An arginine stood out on one helix of our target, a YlbF family regulator, its long, positively charged side chain set among glutamates and one turn from a phenylalanine.

Here is the target: MDTGLESGPVLEKTIELCEAIVSQPAFAALRRDIDTFMGDNEAMQLYRDVAEKGQELSFKQQSGAGLTLEDISSFEQQRENLLRNNVARAFIEAQQQLNRVQQNVTRYINKTFELGRVPGPEDFGSCGPECSCGG

We began with this antibody Fv: VH: EVQLVESGGGLVQPGRSLRLSCTASGFSLDSYTMDWVRQAPGKGLEWVAEIHNKSSRYHTEYAESVKGRFTISRDDSKSIVYLQMNSLRTEDTALYYCTRGEFDIDDFLALIPKYVWGKGTTVTVSS VL: DIQMTQSPSSVSASVGDRVTITCRASQSISSYLNWYQQKPGKAPKLLIYKASSLQSGVPSRFSGSGSGTDFTLTISSLQPEDFASYFCQQLSKAPYTFGGGTKVEME

Predicted structure:
């Protein structure tokens, strides 16, 4: 028997949330940045190179080998080069913003389960990233 | 349980020397880069020295403020990292921490070092 | 080397207050910044990594924000155990330098 917690009214409100996200002008800008990246072979290759290097270093550390100065310096240089590519940087920033939206939604849901009531802003730590709460 | 325990701190006069030790337990020291970081009373943290593992030929690096006076070394068989501090000055007065570097990997672009910290040992340089 | 300027150097606050601490980097560090809490006589404790990711076991009243050069740590409702010093550290390029620290004291 369905409890109703994951369907019916909850599903309807979830769809409304998704509609609200998609309708924001900021979301359209993030999508354009992602689409631009997906069409840019140079930016995509820079991203893959850094991601592959990071995975190699992670495996090396997990295998018990220490990371050398060259390992670290090379990774940091590749990451800096990636971030100098405007298309790649915009993609990374867009992904971070989308992840932050998801984290904020999850924080409200988790706090609701914890408190047993709808949380207010005072139940959380901040106004959000880059929020200026006045002077 | 991973632990770092520093020892060898104390009160010394300017111009004298002191040797700090960092004893590691709960892990194999020989796989890790190790650092010394210090904190003067009421001040922020200052990186002091770093020694890499055997595969990096024990390469060392030093903060400019201590270069030529301090020497970092390690004995992997005893699981100990050392900091030999020569020509001590009053501005070297601090709580000295030993740290173990470890990278946390959450999306491969965020290969960010996360340190395990020791308890610290106090060095006081005064007349 | 990348310089980290942290402010304020100290703040007097009461239980329940919102406390905000900032760090500024001398050049872009993207999001590669950690926040630490340190109590007297104890080693630093990681609170936030990658500017905004909460370390496991850290209360949700702590949050971090920012990217590029300007970063903020916020404690939404100060608790008695939060009176301590707080430090940022950049992790974009070695040497991984620290901010000067902020001491949060009971008013």
């Amino acid at each position: 028997m369905d409890t109703g917690l994951e369907s019916g009214p909850v599903l309807e409100k979830t769809i409304e949330l998704c509609e609200a996200i998609v309708s924001q002008p900021a979301f359209a800008a993030l999508r354009r940045d992602i689409d631009t990246f997906m069409g840019d072979n140079e930016a995509m290759q820079l991203y893959r190179d850094v991601a592959e290097k990071g995975q190699e270093l992670s495996f090396k550390q997990q295998s018990g080998a220490g990371l050398t100065l060259e390992d670290i310096s090379s990774f940091e240089q590749q990451r800096e080069n990636l971030l100098r590519n405007n298309v790649a940087r915009a993609f990374i920033e867009a992904q971070q913003q989308l992840n932050r939206v998801q984290q904020n939604v999850t924080r409200y849901i988790n706090k609701t389960f914890e408190l047993g009531r709808v949380p207010g802003p005072e139940d959380f730590g901040s106004c959000g990233p880059e929020c200026s709460c006045g002077g | 349980e991973v632990q770092l325990v520093e020892s060898g701190g104390g009160l010394v006069q300017p111009g004298r020397s002191l040797r700090l030790s960092c004893t590691a337990s709960g892990f194999s020291l020989d796989s890790y880069t190790m650092d010394w970081v210090r904190q003067a009373p009421g001040k922020g943290l200052e990186w002091v020295a770093e020694i890499h593992n055997k595969s990096s030929r024990y390469h060392t690096e030093y903060a400019e403020s201590v270069k030529g006076r301090f020497t970092i070394s390690r004995d992997d068989s005893k699981s100990i990292v050392y900091l030999q501090m020569n020509s001590l000055r009053t501005e070297d007065t601090a709580l000295y921490y030993c740290t173990r570097g470890e990278f946390d990997i959450d999306d491969f672009l965020a290969l960010i070092p996360k340190y395990v910290w020791g308890k610290g040992t106090t060095v006081t340089v005064s007349s | 080397d990348i310089q980290m300027t942290q402010s304020p150097s100290s703040v007097s606050a009461s239980v329940g207050d919102r406390v905000t601490i900032t760090c500024r980097a001398s050049q872009s560090i993207s999001s590669y910044l950690n926040w630490y809490q340190q109590k007297p006589g104890k080693a630093p404790k990681l609170l936030i990594y990658k500017a905004s990711s909460l370390q496991s076991g850290v209360p949700s009243r702590f949050s971090g924000s920012g990217s590029g050069t300007d970063f903020t740590l916020t404690i939404s409702s100060l608790q008695p155990e939060d009176f301590a010093s707080y430090f940022c550290q950049q992790l974009s390029k070695a040497p991984y330098t620290f901010g000067g620290g902020t001491k949060v004291e009971m008013e």

HC and LC mark the binder's heavy and light chains, each numbered sequentially. The structures and binding changes were all computed, and it would take experiments to confirm them.

The starting design had no reliable pose, and so no contacts we could trust. The first mutant, HC F103Y, added a hydroxyl to a ring in CDR-H3. Computed binding stayed about level, and the start remained the running best. The pose was still too uncertain to interpret.

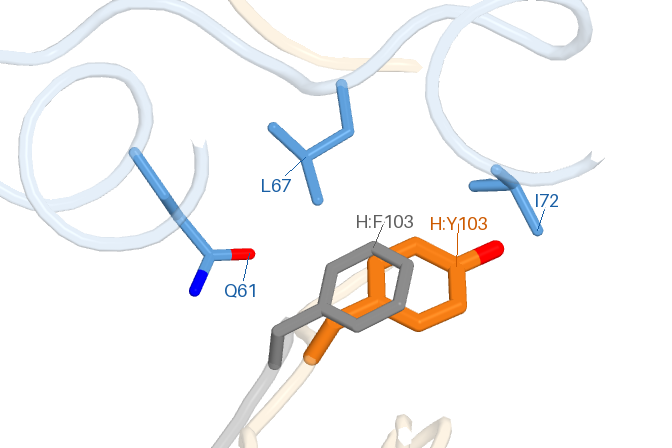
HC F103Y near target Q61, L67 and I72, with the old side chain gray, the new one orange and target residues blue. Dashes in these pictures mark polar contacts in a single prediction; the text counts only contacts that most of the models share.

HC N53W put a bulky ring in place of a CDR-H2 asparagine whose partners were unknown. It scored below the running best and was dropped. With no settled pose, contacts could not explain why.

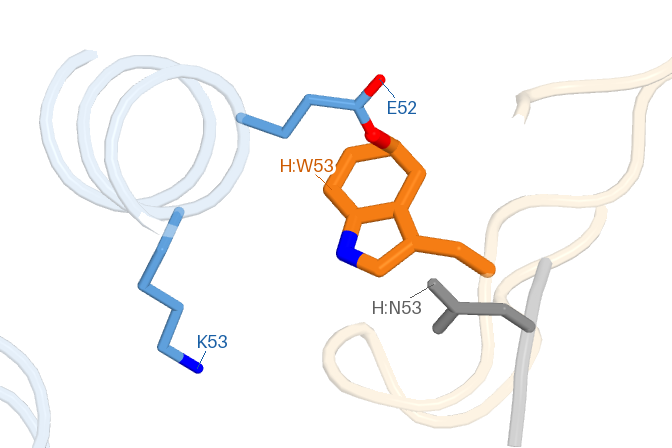
HC N53W near target E52 and K53, with the old binder overlaid on the new pose.

Next door, HC H52Y replaced a histidine, also without known partners. Computed binding went up, making this the running best. A credible pose emerged, with the tyrosine against target T68 and L69. Its larger ring probably offered the leucine a better nonpolar surface.

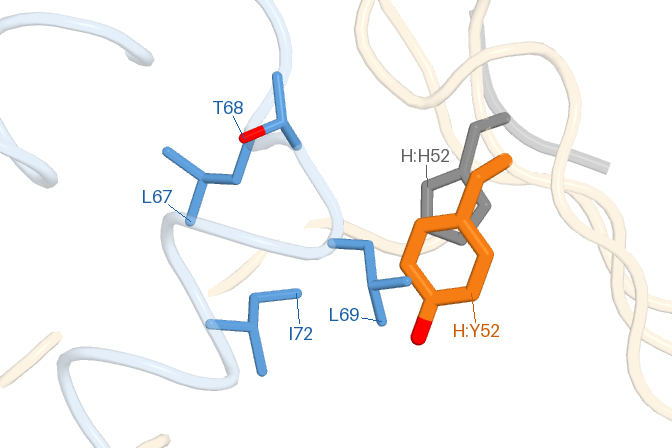
HC H52Y with target L67, T68, L69 and I72.

HC E102M and F103N came together. The glutamate had grazed target Q61, while the phenylalanine had hydrogen-bonded to Q61 through its backbone and rested on target L67 and I72. The mutant scored far below the running best, and its pose became uncertain. Taking a ring off that hydrophobic patch was a plausible cause, though neither swap was tested alone.

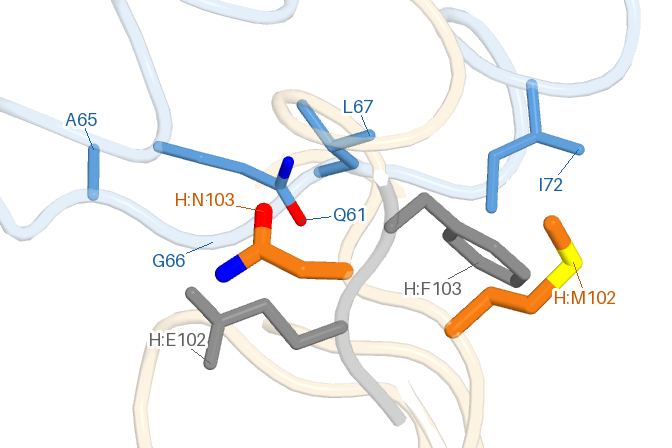
HC E102M and F103N overlaid on the earlier pose, with target Q61, A65, G66, L67 and I72.

Then came HC S31H, F103Q and L109M. The serine had touched target A65 and shared a backbone hydrogen bond with G66, and the phenylalanine had held the contacts just described. The leucine had lain against target Y47, V50 and A51, its backbone bonded to our arginine, R79. Computed binding went down, and no dependable pose remained. Any of these swaps could have disturbed the fit.

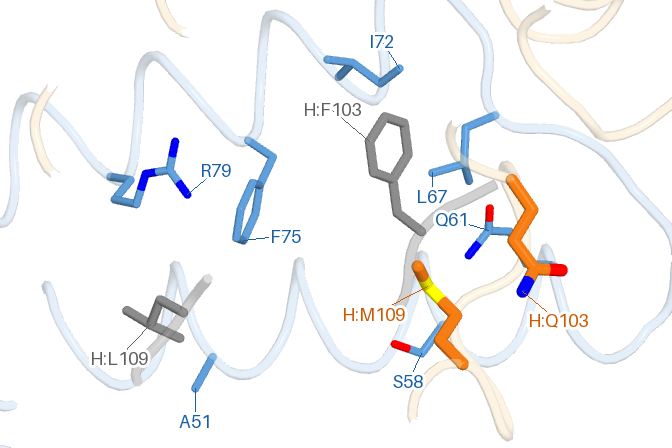
HC L109M and F103Q overlaid on the earlier pose, with target A51, S58, Q61, L67, I72, F75 and R79.

Another mutant combined HC S31A, N53L and P113K. The serine had met target A65 and G66, the asparagine had skimmed G66 through T68, and the proline had no steady partner. This was superior by the score, and all three swaps entered the running best.

The leucine settled against target G66 and L67, the alanine only brushed that loop, and the lysine stayed free. In a shifted pose, HC S56 reached target L69 and HC L111 reached E76, while HC Y52 left T68 and LC Y32 and S92 lost contacts with R79. Closer packing on the loop may have helped, but no swap could claim sole credit.

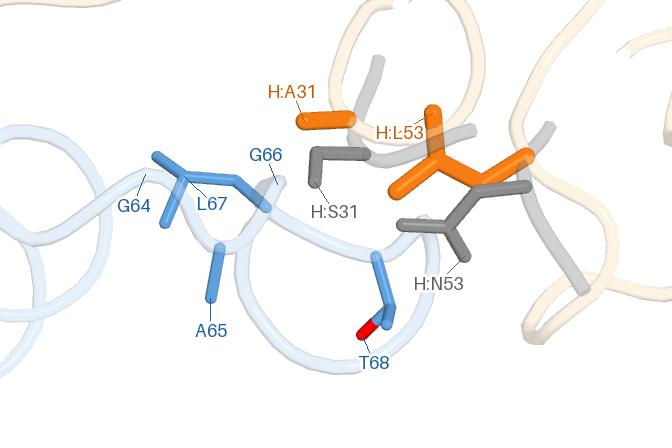
HC S31A and N53L along target G64 through T68.

We move to HC Y52A, S56G and F103W. The tyrosine had covered target L69 and I72, the serine had touched L69 and bonded to its backbone, and the phenylalanine had met Q61, L67 and I72. Computed binding went down sharply, leaving no trustworthy pose. Stripping side chains from around L69, or crowding in a larger ring, may have been responsible.

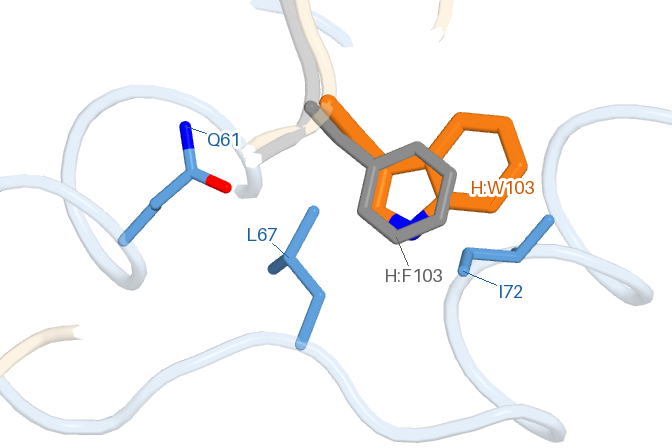
HC F103W with target Q61, L67 and I72.

In HC S56G, H59L and I105N, the serine and histidine had both touched target L69, and the isoleucine had sat against target G54 and F75. This mutant was far inferior by the score and could not be placed reliably. A polar amide probably suited that nonpolar surface poorly, though the swaps beside L69 could also have mattered.

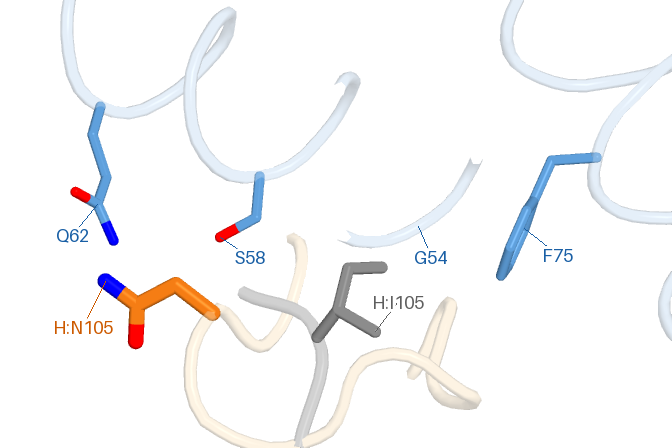
HC I105N with target G54, S58, Q62 and F75.

HC S56D and D107E changed the serine bonded to the backbone of target L69 and an aspartate that had brushed target Y47. The pair scored above the running best and was carried forward. HC D56 kept the bond and packed against T68 and L69, HC E107 lightly touched Y47 and N99, and HC L53 came off L67. A carboxylate often suits exposed backbone amides at the start of a helix, which might explain the gain, although the swaps were not separated.

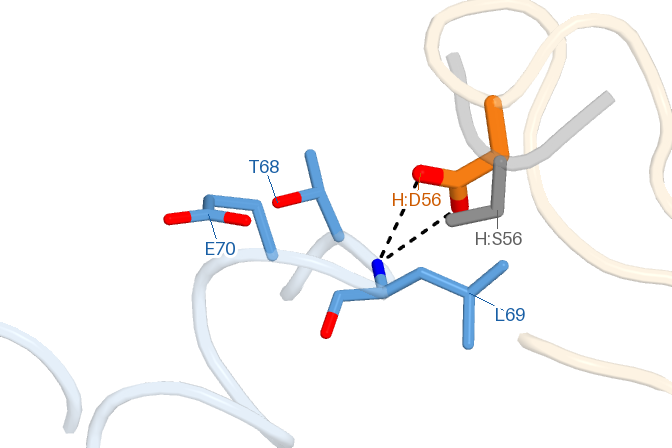
HC S56D with target T68, L69 and E70.

HC A110M arrived with LC Q55E and L91T. The alanine had just reached target F75 and R79, and neither LC residue had a lasting contact. The score was essentially unchanged, so the running best stood. Methionine leaned on R79 while the LC positions stayed unengaged, so added contact brought no evident net benefit.

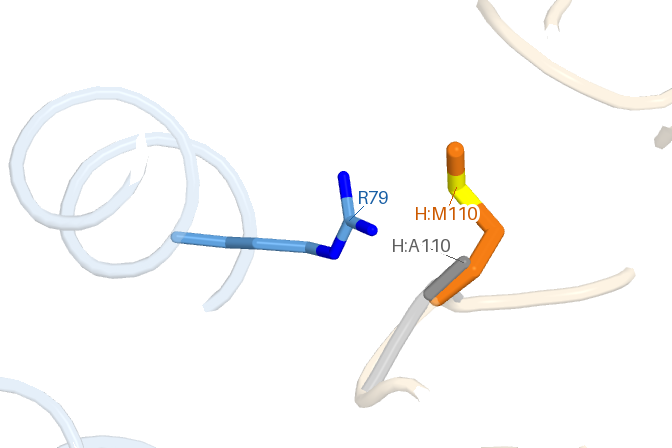
HC A110M beside target R79.

HC R57G and D104P, together with LC Q55E, replaced residues that had no steady hold on the target. Computed binding went up, and all three joined the running best. Only the proline touched the target, faintly, at Q61. But the pose moved: LC Y32 gained a hydrogen bond to target E80 and LC K50 a salt bridge to E76, while HC L53 lost T68 and HC F103 lost L67. Proline may have stiffened CDR-H3 in a useful shape, though its part was not isolated.

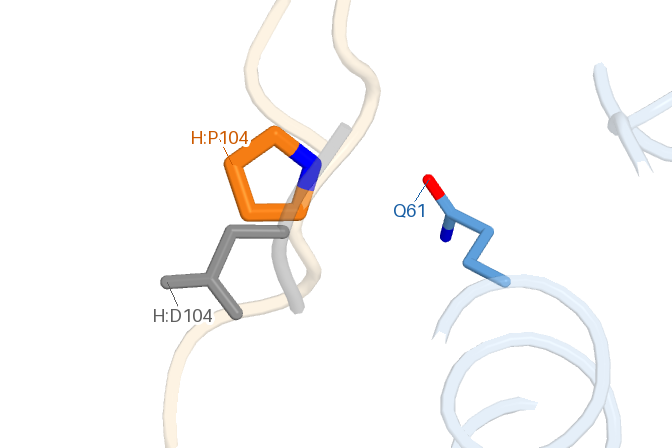
HC D104P beside target Q61.

Now consider HC K54L, L109F and A110S. The lysine had no regular partner, the leucine had met target Y47, V50, A51 and R79, and the alanine had grazed R79. The mutant was inferior by the score. Phenylalanine kept the old contacts and added packing on F75, R79 and L82, serine bonded to R79, and HC L54 stayed free. However, LC Y32 lost its bond to E80, so extra bulk here perhaps cost fit elsewhere.

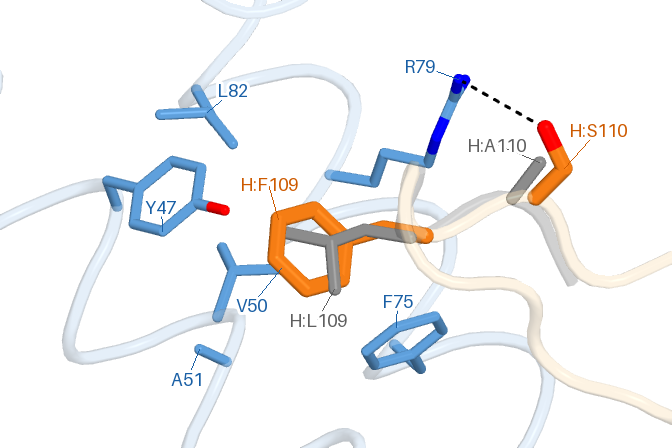
HC L109F and A110S with target Y47, V50, A51, F75, R79 and L82.

HC L53T exchanged the leucine resting on target G66. It scored below the running best. Threonine made no lasting contact, probably being too short. Since tryptophan had also lost here, albeit in the starting design, a medium-sized nonpolar side chain seemed the best match.

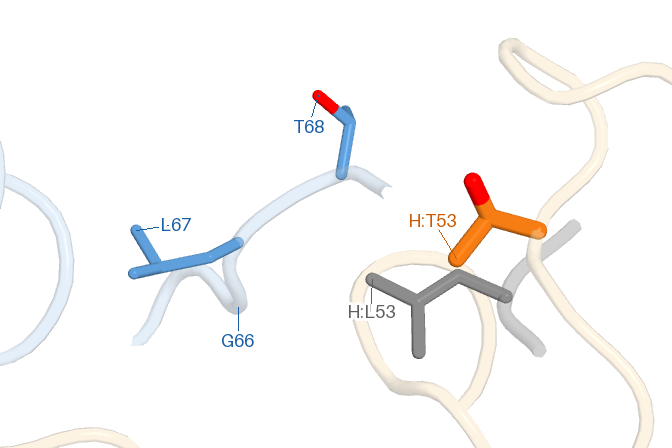
HC L53T with target G66, L67 and T68.

HC F103Q and LC K50N replaced the phenylalanine at target Q61 and I72 and the lysine paired with target E76. Computed binding went down steeply, and the pose was no longer dependable. The amides presumably replaced neither the ring's packing nor the lysine's charge, but their shares of the loss were unknown.

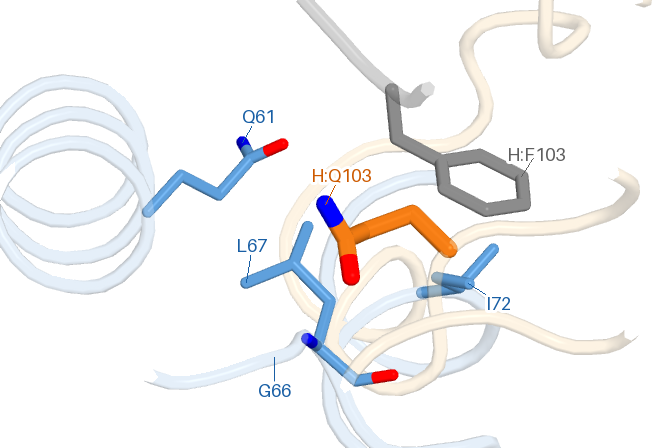
HC F103Q overlaid on the earlier pose, with target Q61, G66, L67 and I72.

HC D56K reversed the charge of the residue that had touched target T68 and L69 and bonded to the L69 backbone. It was far inferior by the score. Lysine formed a salt bridge with target E70 but gave up the old contacts. The pose shifted, HC K113 took over E76 from LC K50, and LC Y32 lost E80. The new bridges apparently could not replace a short hydrogen-bond acceptor, which both serine and aspartate had supplied.

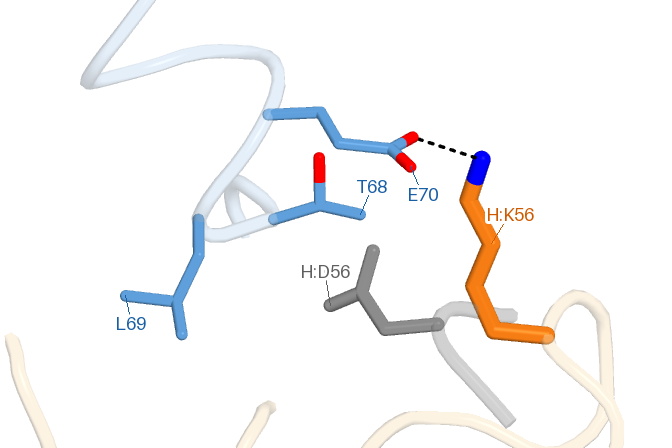
HC D56K with target T68, L69 and E70.

HC L111W enlarged a leucine that had rested on target F75. It scored far below the running best. Tryptophan spread across target L67, I72, F75 and E76, but the binder moved, breaking the bonds from the HC F108 backbone to R79, LC Y32 to E80 and LC K50 to E76. The ring likely acted as a wedge.

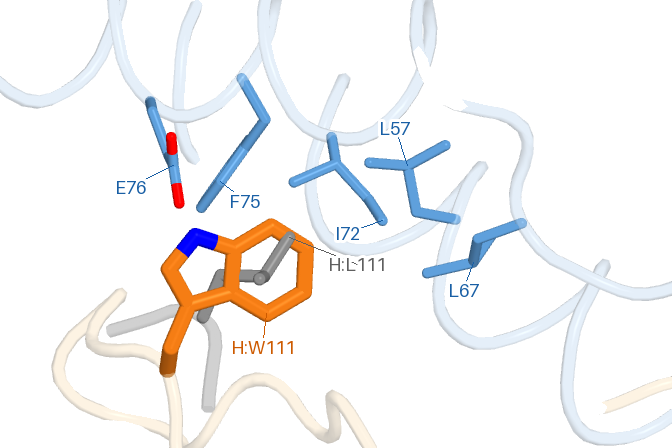
HC L111W with target L57, L67, I72, F75 and E76.

The overall best therefore carried HC S31A, H52Y, N53L, S56D, R57G, D104P, D107E and P113K, plus LC Q55E, and it scored far above the start.

Its sequence was: VH: EVQLVESGGGLVQPGRSLRLSCTASGFSLDAYTMDWVRQAPGKGLEWVAEIYLKSDGYHTEYAESVKGRFTISRDDSKSIVYLQMNSLRTEDTALYYCTRGEFPIDEFLALIKKYVWGKGTTVTVSS VL: DIQMTQSPSSVSASVGDRVTITCRASQSISSYLNWYQQKPGKAPKLLIYKASSLESGVPSRFSGSGSGTDFTLTISSLQPEDFASYFCQQLSKAPYTFGGGTKVEME

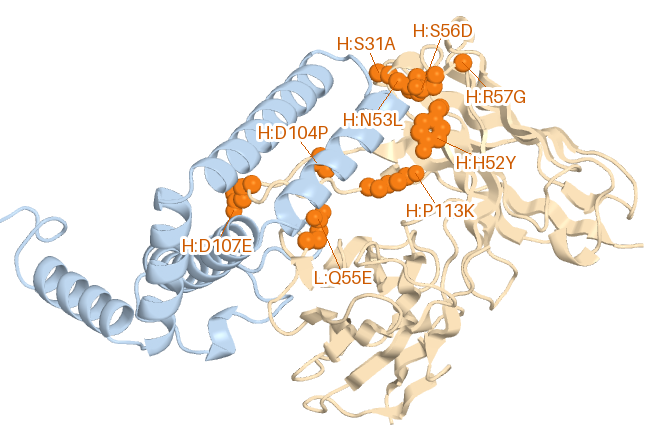
The final complex, with the target pale blue, the binder pale orange and side chains changed from the start as orange spheres.

So what did this target want? Along its helices, the predictions favored a hydrophobic CDR-H3: an aromatic HC F103 on target I72, and aliphatic HC I105 and L111 on F75 and HC L109 on Y47, V50 and A51. Target R79 was held by the backbone of HC F108 and L109. Around target G66 to L69, they favored tyrosine at HC 52, leucine at HC 53 and a short acceptor such as aspartate at HC 56. The acidic target E76 and E80 were matched by the charge of LC K50 and the hydroxyl of LC Y32.

The predictions argued against lysine at HC 56, threonine or tryptophan at HC 53, tryptophan at HC 111 and, from combined swaps only, polar amides at HC 103 and 105. Above all, they favored keeping both chains seated over enlarging one side chain to touch more of the target.